A glutamate sits in a loop just ahead of two consecutive prolines, placing a negative charge among the nonpolar side chains of this site. The target is a MoaD/ThiS family protein, and the binder is a nanobody. All structures and binding effects described here are predictions, and none is measured.

Target: MLIRAYHKLIELSLSFEPPFNELTKTLYKKFKFNKPITVKELLEYLRGEYGEEFYNLIWDKKKEGEFSSFLSIIINGISYRSDNFLNIQLKNEDDITFLYLYFGG

Starting nanobody: QVQLQESGGGLVQPGGSLRLSCAASGFTLGISSMSWVRQAPGEGREWVSSIILINGRTWYADSVKGRFTIARDNVKNTLYLLMDSLKSDDTAVYYCAKLIFVPHRKPTRYWGQGTQVTVSS

Computed backbone of the complex, before any changes:
């Protein structure tokens, strides 16, 4: 679906790899929003759609406020590890992948 | 370019077994996962199982746990799905998929053409 830019509609392509796909029941889904959103806003939306169990995969179980050490969120092929991760602005046709990868250290 | 070709489907009676194969061609660098996904008539695609290639970790849908086993032969570049204790509800076209991440590029998911599994008496 092509949306004219001045309407500010965005479509995001989300890939859910294990364990996320067990909760979403799909490996891939497109989502539409009426405005650009941040990663934080996307996570809150997904919390509403798939529940607390999905949201709890994002965070470390022992260190409140810290991401799970297994988490990888890949945006357009780039894995982000900055403290500013939640504030990244998502744009039309962005591709976001949720998966657990082990990172040592 | 990755190409995936499934085989091994067929007609089997309930309680039977099948082994599906997915021959992969093409070279890939970086992180990847491979998955089996099925689609029954008139339904959407249902994830079955995945393997993360870097560490070999496997995952299964609840509907197939204990009955299906995902395995990979790195020498033959082939993914398998070993299916035991088949039920009529397992009747579907089974697809192999591979998701590949390359730094600074959008990830690409490749799909095979599918192989039919039919479980009926």
């Amino acid at each position: 679906m092509l949306i004219r830019a001045y309407h500010k509609l965005i479509e995001l392509s989300l890939s859910f790899e294990p364990p996320f796909n067990e909760l979403t029941k799909t490996l891939y889904k497109k989502f539409k929003f009426n405005k650009p959103i941040t990663v934080k806003e996307l996570l809150e939306y997904l919390r509403g759609e798939y529940g607390e169990e999905f949201y709890n995969l994002i965070w470390d179980k022992k260190k409140e406020g810290e991401f799970s050490s297994f988490l990888s969120i890949i945006i357009n092929g780039i894995s982000y590890r900055s403290d500013n991760f939640l504030n990244i602005q998502l744009k039309n046709e962005d591709d976001i992948t949720f998966l657990y990868l082990y990172f040592g250290g | 370019q990755v190409q995936l070709q499934e085989s091994g489907g067929g007609l089997v009676q309930p309680g039977g077994s099948l082994r599906l194969s997915c021959a992969a061609s093409g070279f890939t660098l970086g992180i990847s996962s491979m998955s089996w996904v099925r689609q029954a008539p008139g339904e959407g695609r249902e994830w079955v199982s995945s393997i993360i290639l870097i560490n070999g970790r496997t995952w299964y849908a609840d509907s197939v746990k204990g009955r299906f086993t995902i395995a990979r032969d790195n020498v033959k570049n082939t993914l398998y799905l070993l299916m035991d204790s088949l039920k009529s509800d397992d009747t579907a076209v089974y697809y192999c998929a591979k998701l590949i991440f390359v730094p600074h590029r959008k990830p690409t998911r490749y799909w095979g053409q599918g192989t039919q599994v039919t479980v009926s008496s």

Numbering runs sequentially along each chain and follows no antibody scheme. Edits are made to the parent sequence, meaning the best binder so far.

## Design 1: L99I

L99I is predicted to weaken binding. The edit moves a branch in this CDR3 side chain closer to the backbone. Neither version docks reliably, so contacts cannot explain the loss, and the binder keeps Leu99.

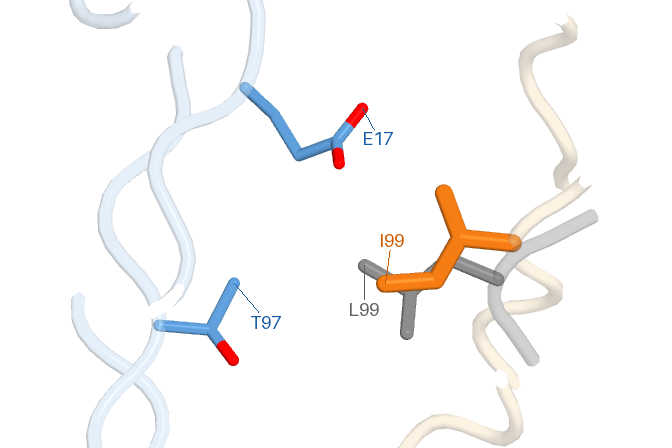
L99I near target Glu17 and Thr97, with the old side chain gray, the new one orange and target residues blue. Dashes in these pictures mark polar contacts in a single prediction; only those that persist from model to model count as bonds in the text.

## Design 2: S33H

According to the structural model, S33H decreases binding. A bulky ring replaces a small hydroxyl in CDR1, but both poses are too uncertain to show why that matters. Ser33 stays.

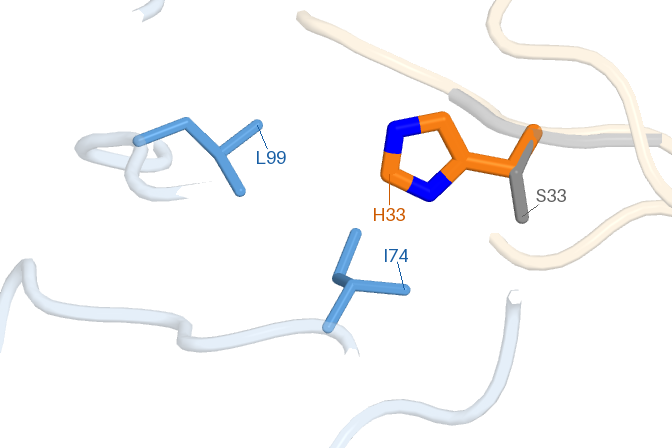
S33H near target Ile74 and Leu99, with the old binder laid onto the new pose.

## Design 3: F101Y

Computationally, the binder carrying F101Y binds far more favorably than the parent sequence. The previously uncertain complex takes a defined pose, with Tyr101 of CDR3 against target Ile74. Tyrosine keeps an aromatic face suited to that nonpolar residue, although no contact accounts for the added hydroxyl's effect. F101Y is carried forward.

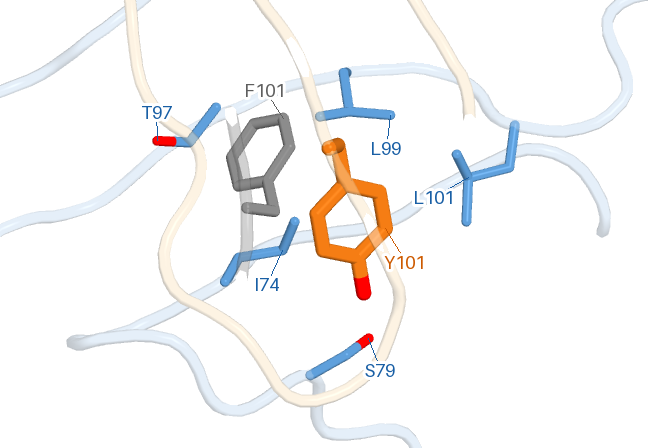
F101Y with target Ile74, Ser79, Thr97, Leu99 and Leu101.

## Design 4: R109P

R109P greatly weakens predicted binding. In CDR3, Arg109 forms a salt bridge with target Glu17, lies against target Leu27 and hydrogen-bonds to that leucine's backbone. Proline can supply neither polar interaction, which may be why the pose becomes unreliable. Arg109 stays.

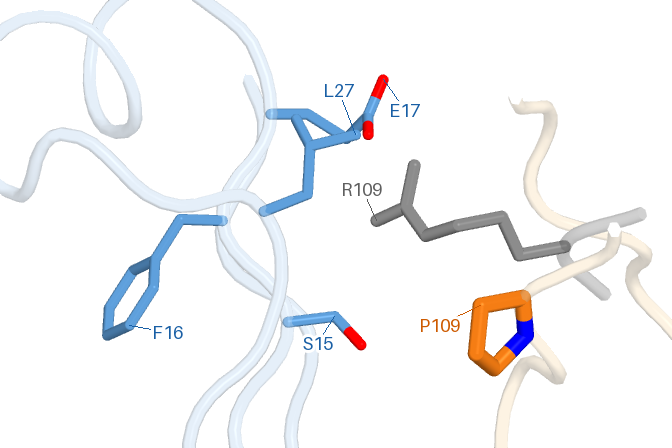
R109P laid onto the earlier pose, with target Ser15, Phe16, Glu17 and Leu27.

## Design 5: S33E

In the model, S33E sharply decreases binding. Binder Ser33 hydrogen-bonds to target Glu17, whereas the variant has no dependable placement. Glutamate probably brings both excess bulk and a repelling charge to this spot. The edit is dropped.

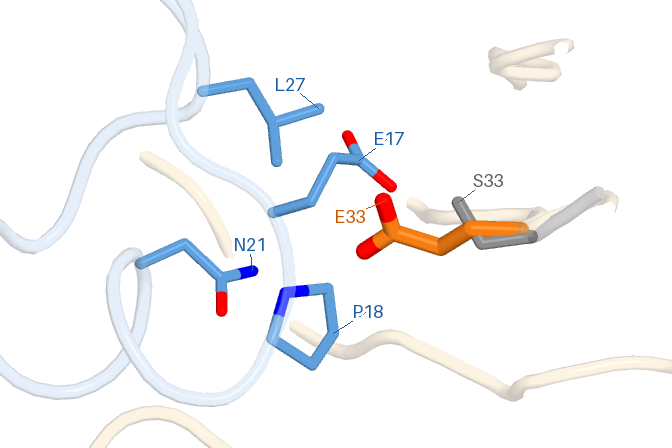
S33E laid onto the earlier pose, with target Glu17, Pro18, Asn21 and Leu27.

## Design 6: R57L/H104G

The binder carrying R57L/H104G is computed to bind more favorably than the parent sequence. In CDR2, Arg57 rests on target Phe103, while Leu57 meets target Tyr102 instead, and binder Trp59 also leaves Phe103. In CDR3, residue 104 only grazes target Gly77 as either histidine or glycine. Leucine may suit the aromatic surface and glycine may relax the loop, but their effects cannot be separated. Both are carried forward.

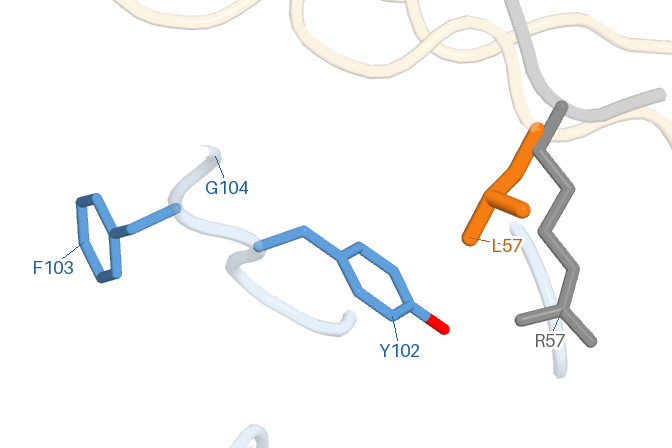
R57L with target Tyr102, Phe103 and Gly104.

## Design 7: K106R

K106R leaves predicted binding essentially unchanged. Lys106 of CDR3 lies against target Asp95, whereas arginine contacts target Asn76 and hydrogen-bonds to it. The exchange of polar partners appears roughly even, and the parent sequence keeps Lys106.

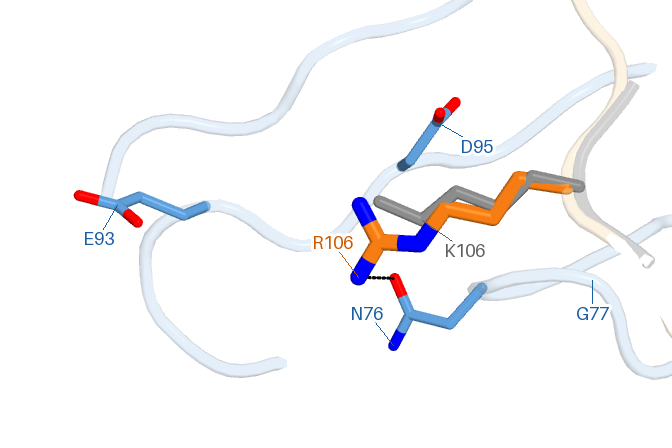
K106R with target Asn76, Gly77, Glu93 and Asp95.

## Design 8: R109Q

According to the model, R109Q greatly decreases binding. Arginine's contacts with target Glu17 and Leu27 give way to an uncertain pose. Glutamine can still donate hydrogen bonds, so polarity without arginine's charge and reach seems insufficient. Arg109 stays.

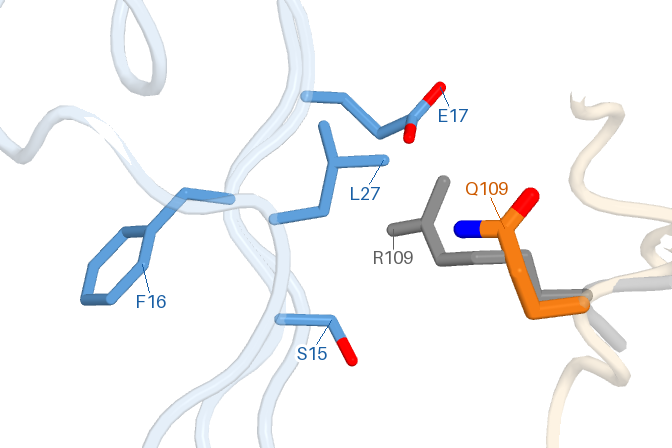
R109Q with target Ser15, Phe16, Glu17 and Leu27.

## Design 9: N55D/L99R

Computationally, the N55D/L99R binder binds far less favorably than the parent sequence. Before the edits, Asn55 of CDR2 brushes target Tyr102 and binder Leu99 sits against target Glu17. Afterwards, no reliable arrangement emerges. An arginine near Glu17 looks complementary but might crowd binder Arg109, and the new aspartate could also be responsible. Neither edit is kept.

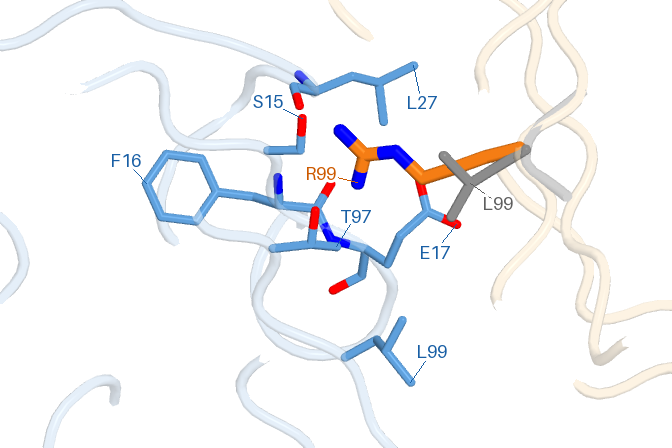
L99R laid onto the earlier pose, with target residues including Glu17, Leu27 and Thr97.

## Design 10: L57I

L57I is expected to weaken binding. Binder Leu57 leans on target Tyr102, while isoleucine holds no consistent contact. Branching nearer the backbone may keep it from reaching the ring. Leu57 stays.

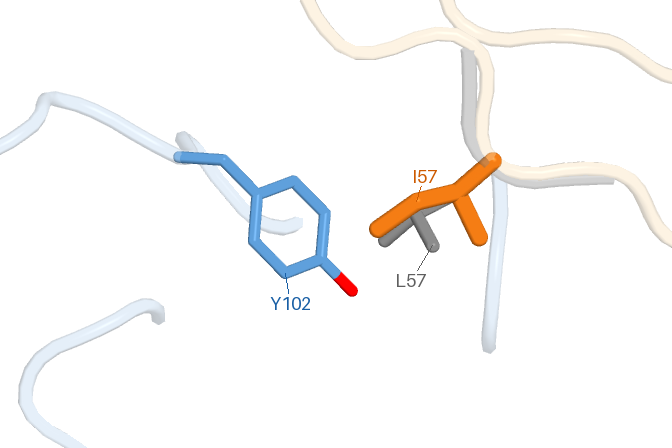
L57I with target Tyr102.

## Design 11: R109E

In the structural model, R109E decreases binding severely. The variant cannot be placed with confidence, and the arginine that links target Glu17 and Leu27 is gone. Repulsion from Glu17 is plausible, but neutral proline and glutamine also fare badly, so losing arginine is the likelier common cause. The edit is dropped.

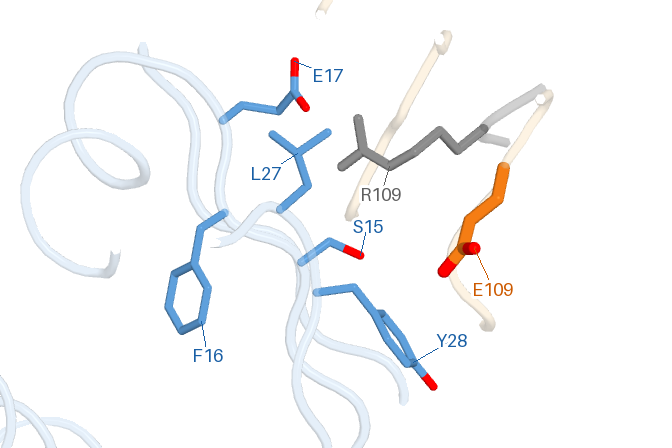
R109E laid onto the earlier pose, with target residues including Glu17, Leu27 and Tyr28.

## Design 12: I52H

The binder carrying I52H is computed to bind less favorably than the parent sequence. Ile52 of CDR2 covers target Pro18, whereas histidine only skims target Tyr100. A new backbone hydrogen bond between binder Gly104 and target Gly77 apparently does not repay the lost nonpolar contact. Ile52 stays.

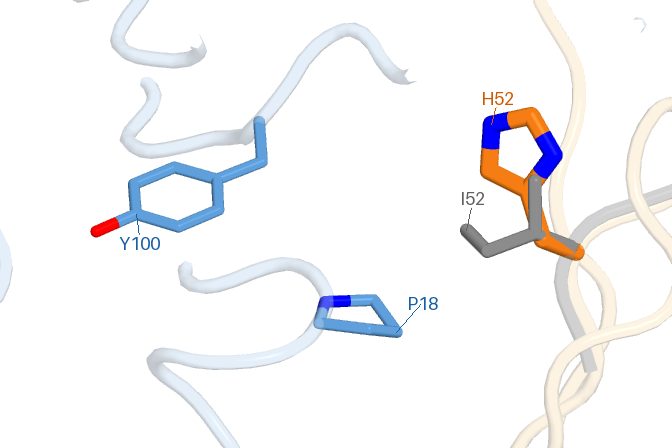
I52H with target Pro18 and Tyr100.

## Design 13: S33K/W59Y

S33K/W59Y greatly weakens predicted binding, and the pose shifts. Ser33's hydrogen bond to target Glu17 gives way to glancing lysine contacts with target Pro18, Leu99, Tyr100 and Leu101. Trp59 spans target Pro18, Pro19 and Glu22, whereas Tyr59 lies against target Tyr100 and hydrogen-bonds to its backbone.

In the binder framework, Val37 loses target Leu27, and Trp47 moves from target Lys25 and Leu27 to the two prolines. Binder Ile52 gains target Leu101. Lysine may be too long for the serine's space despite its complementary charge, but either edit could drive the shift. Both are dropped.

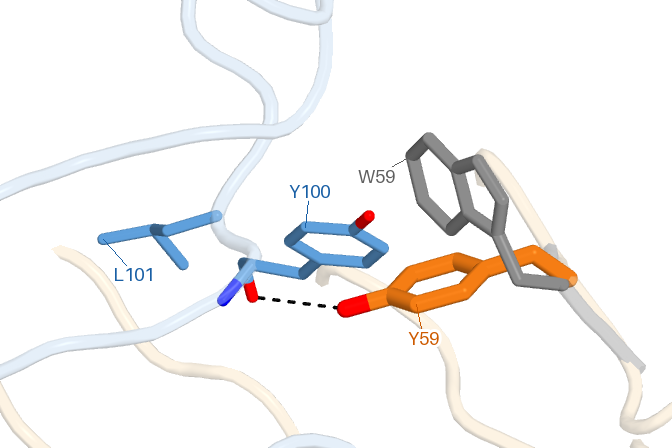
W59Y with target Tyr100 and Leu101, the old binder laid onto the new pose.

## Design 14: I31Y

According to the structural model, I31Y increases binding. Ile31 of CDR1 contacts target Leu101. Tyrosine keeps that contact, extends to target Leu99 and Glu17, and hydrogen-bonds to the glutamate. Binder Tyr101 also gains target Leu99, while binder Leu57 loses target Tyr102. A ring tipped with a hydroxyl seems well matched to leucines bordering an acid. I31Y is carried forward.

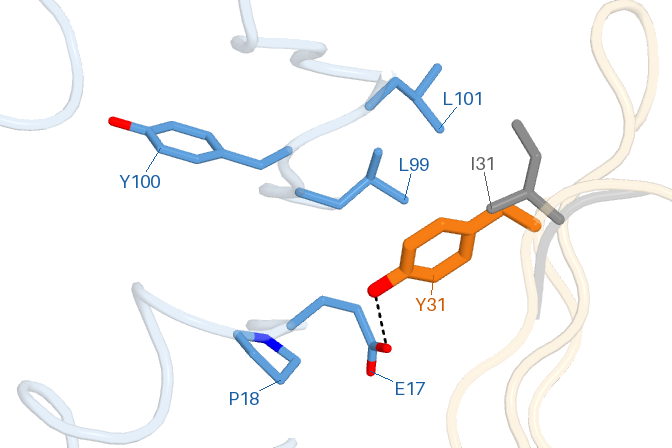
I31Y with target Glu17, Pro18, Leu99, Tyr100 and Leu101.

## Design 15: P107L

Computationally, the P107L binder binds far less favorably than the parent sequence. Pro107 nestles against target Ile74 and Thr97, while the leucine variant has no trustworthy pose. Both residues are nonpolar, so proline's compactness or its restraint of CDR3 probably matters. Pro107 stays.

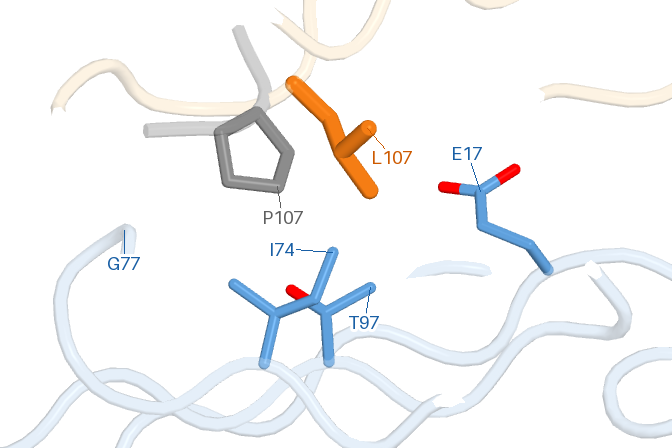
P107L with target Glu17, Ile74, Gly77 and Thr97.

## Design 16: S35M

S35M is predicted to weaken binding greatly. Both serine and methionine at this CDR1 position touch target Leu27, but with methionine, binder Tyr31 and Ser33 lose their hydrogen bonds to target Glu17, and Tyr31 no longer rests against it. The longer side chain likely disturbs the fit around the glutamate. Ser35 stays.

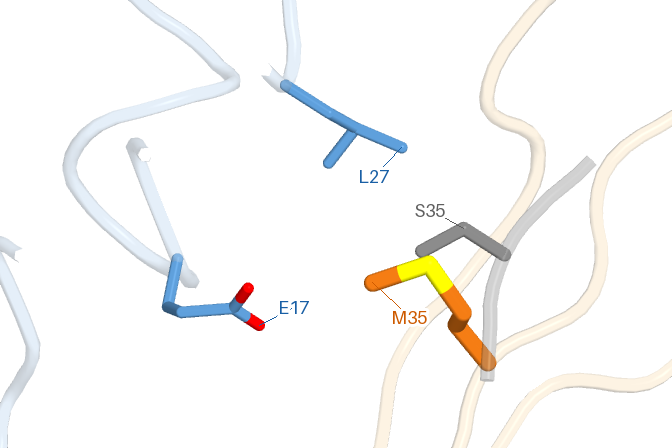
S35M with target Glu17 and Leu27.

## Design 17: I52F/R109I

In the model, I52F/R109I sharply decreases binding. The parent sequence holds target Pro18 with Ile52, and target Glu17 and Leu27 with Arg109, but the variant's placement is unresolved. Losing arginine could suffice, given the other edits there, so phenylalanine's own effect remains unknown. Neither edit is kept.

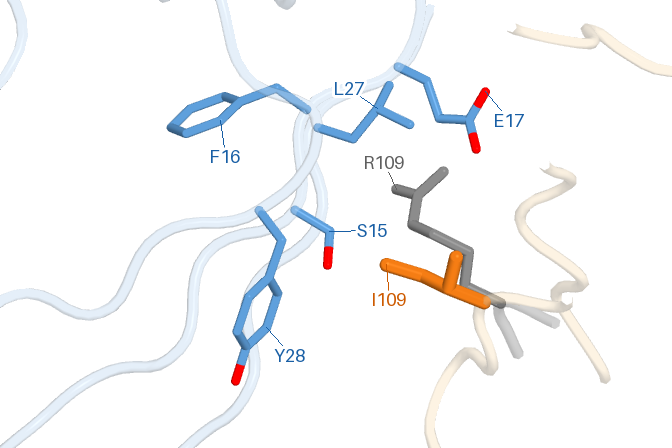
R109I with target Ser15, Phe16, Glu17, Leu27 and Tyr28.

## The final parent sequence

Design 14 is the best overall. It carries I31Y/R57L/F101Y/H104G and is predicted to bind far better than the start, with a confidently modelled interface.

Final nanobody: QVQLQESGGGLVQPGGSLRLSCAASGFTLGYSSMSWVRQAPGEGREWVSSIILINGLTWYADSVKGRFTIARDNVKNTLYLLMDSLKSDDTAVYYCAKLIYVPGRKPTRYWGQGTQVTVSS

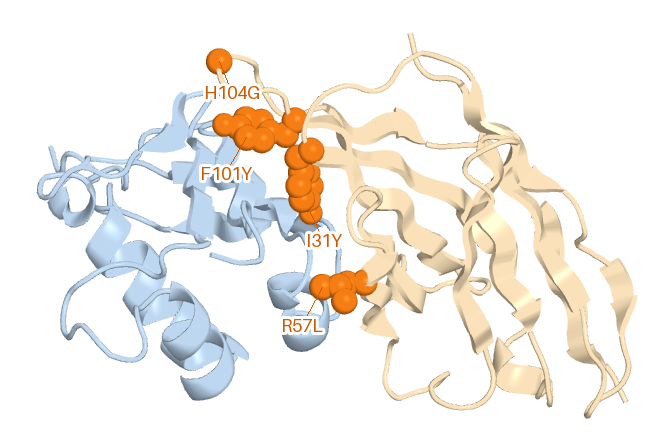
The whole final complex, with the target pale blue, the binder pale orange and side chains that differ from the start as orange spheres.

The predictions favor a binder that closely surrounds target Glu17. Arg109 supplies a long, positive side chain that also reaches the backbone of target Leu27, Tyr31 and Ser33 supply hydroxyls, and binder Leu99 adds a nonpolar wall. Positions 33 and 35 do best as small serines.

Around this center, they favor aromatic and nonpolar contacts: Tyr101 on target Ile74 and Leu99, Pro107 on target Ile74 and Thr97, and Ile52 and Trp59 on target Pro18. The final model also sets framework Val37 and Trp47 against target Leu27, hydrogen-bonds Ser50 to target Asn21 and pairs Lys65 with target Glu22, though no edit tests these. Lys106 forms a salt bridge with target Asp95, and arginine there fares comparably in an earlier parent sequence.

The predictions disfavor replacing Arg109, adding bulk at 33 or 35, exchanging Pro107 for leucine, putting histidine at 52, and swapping leucine for isoleucine at binder positions 57 or 99. Extra positive charge near target Glu17 also fares poorly, although it is tried only alongside other edits.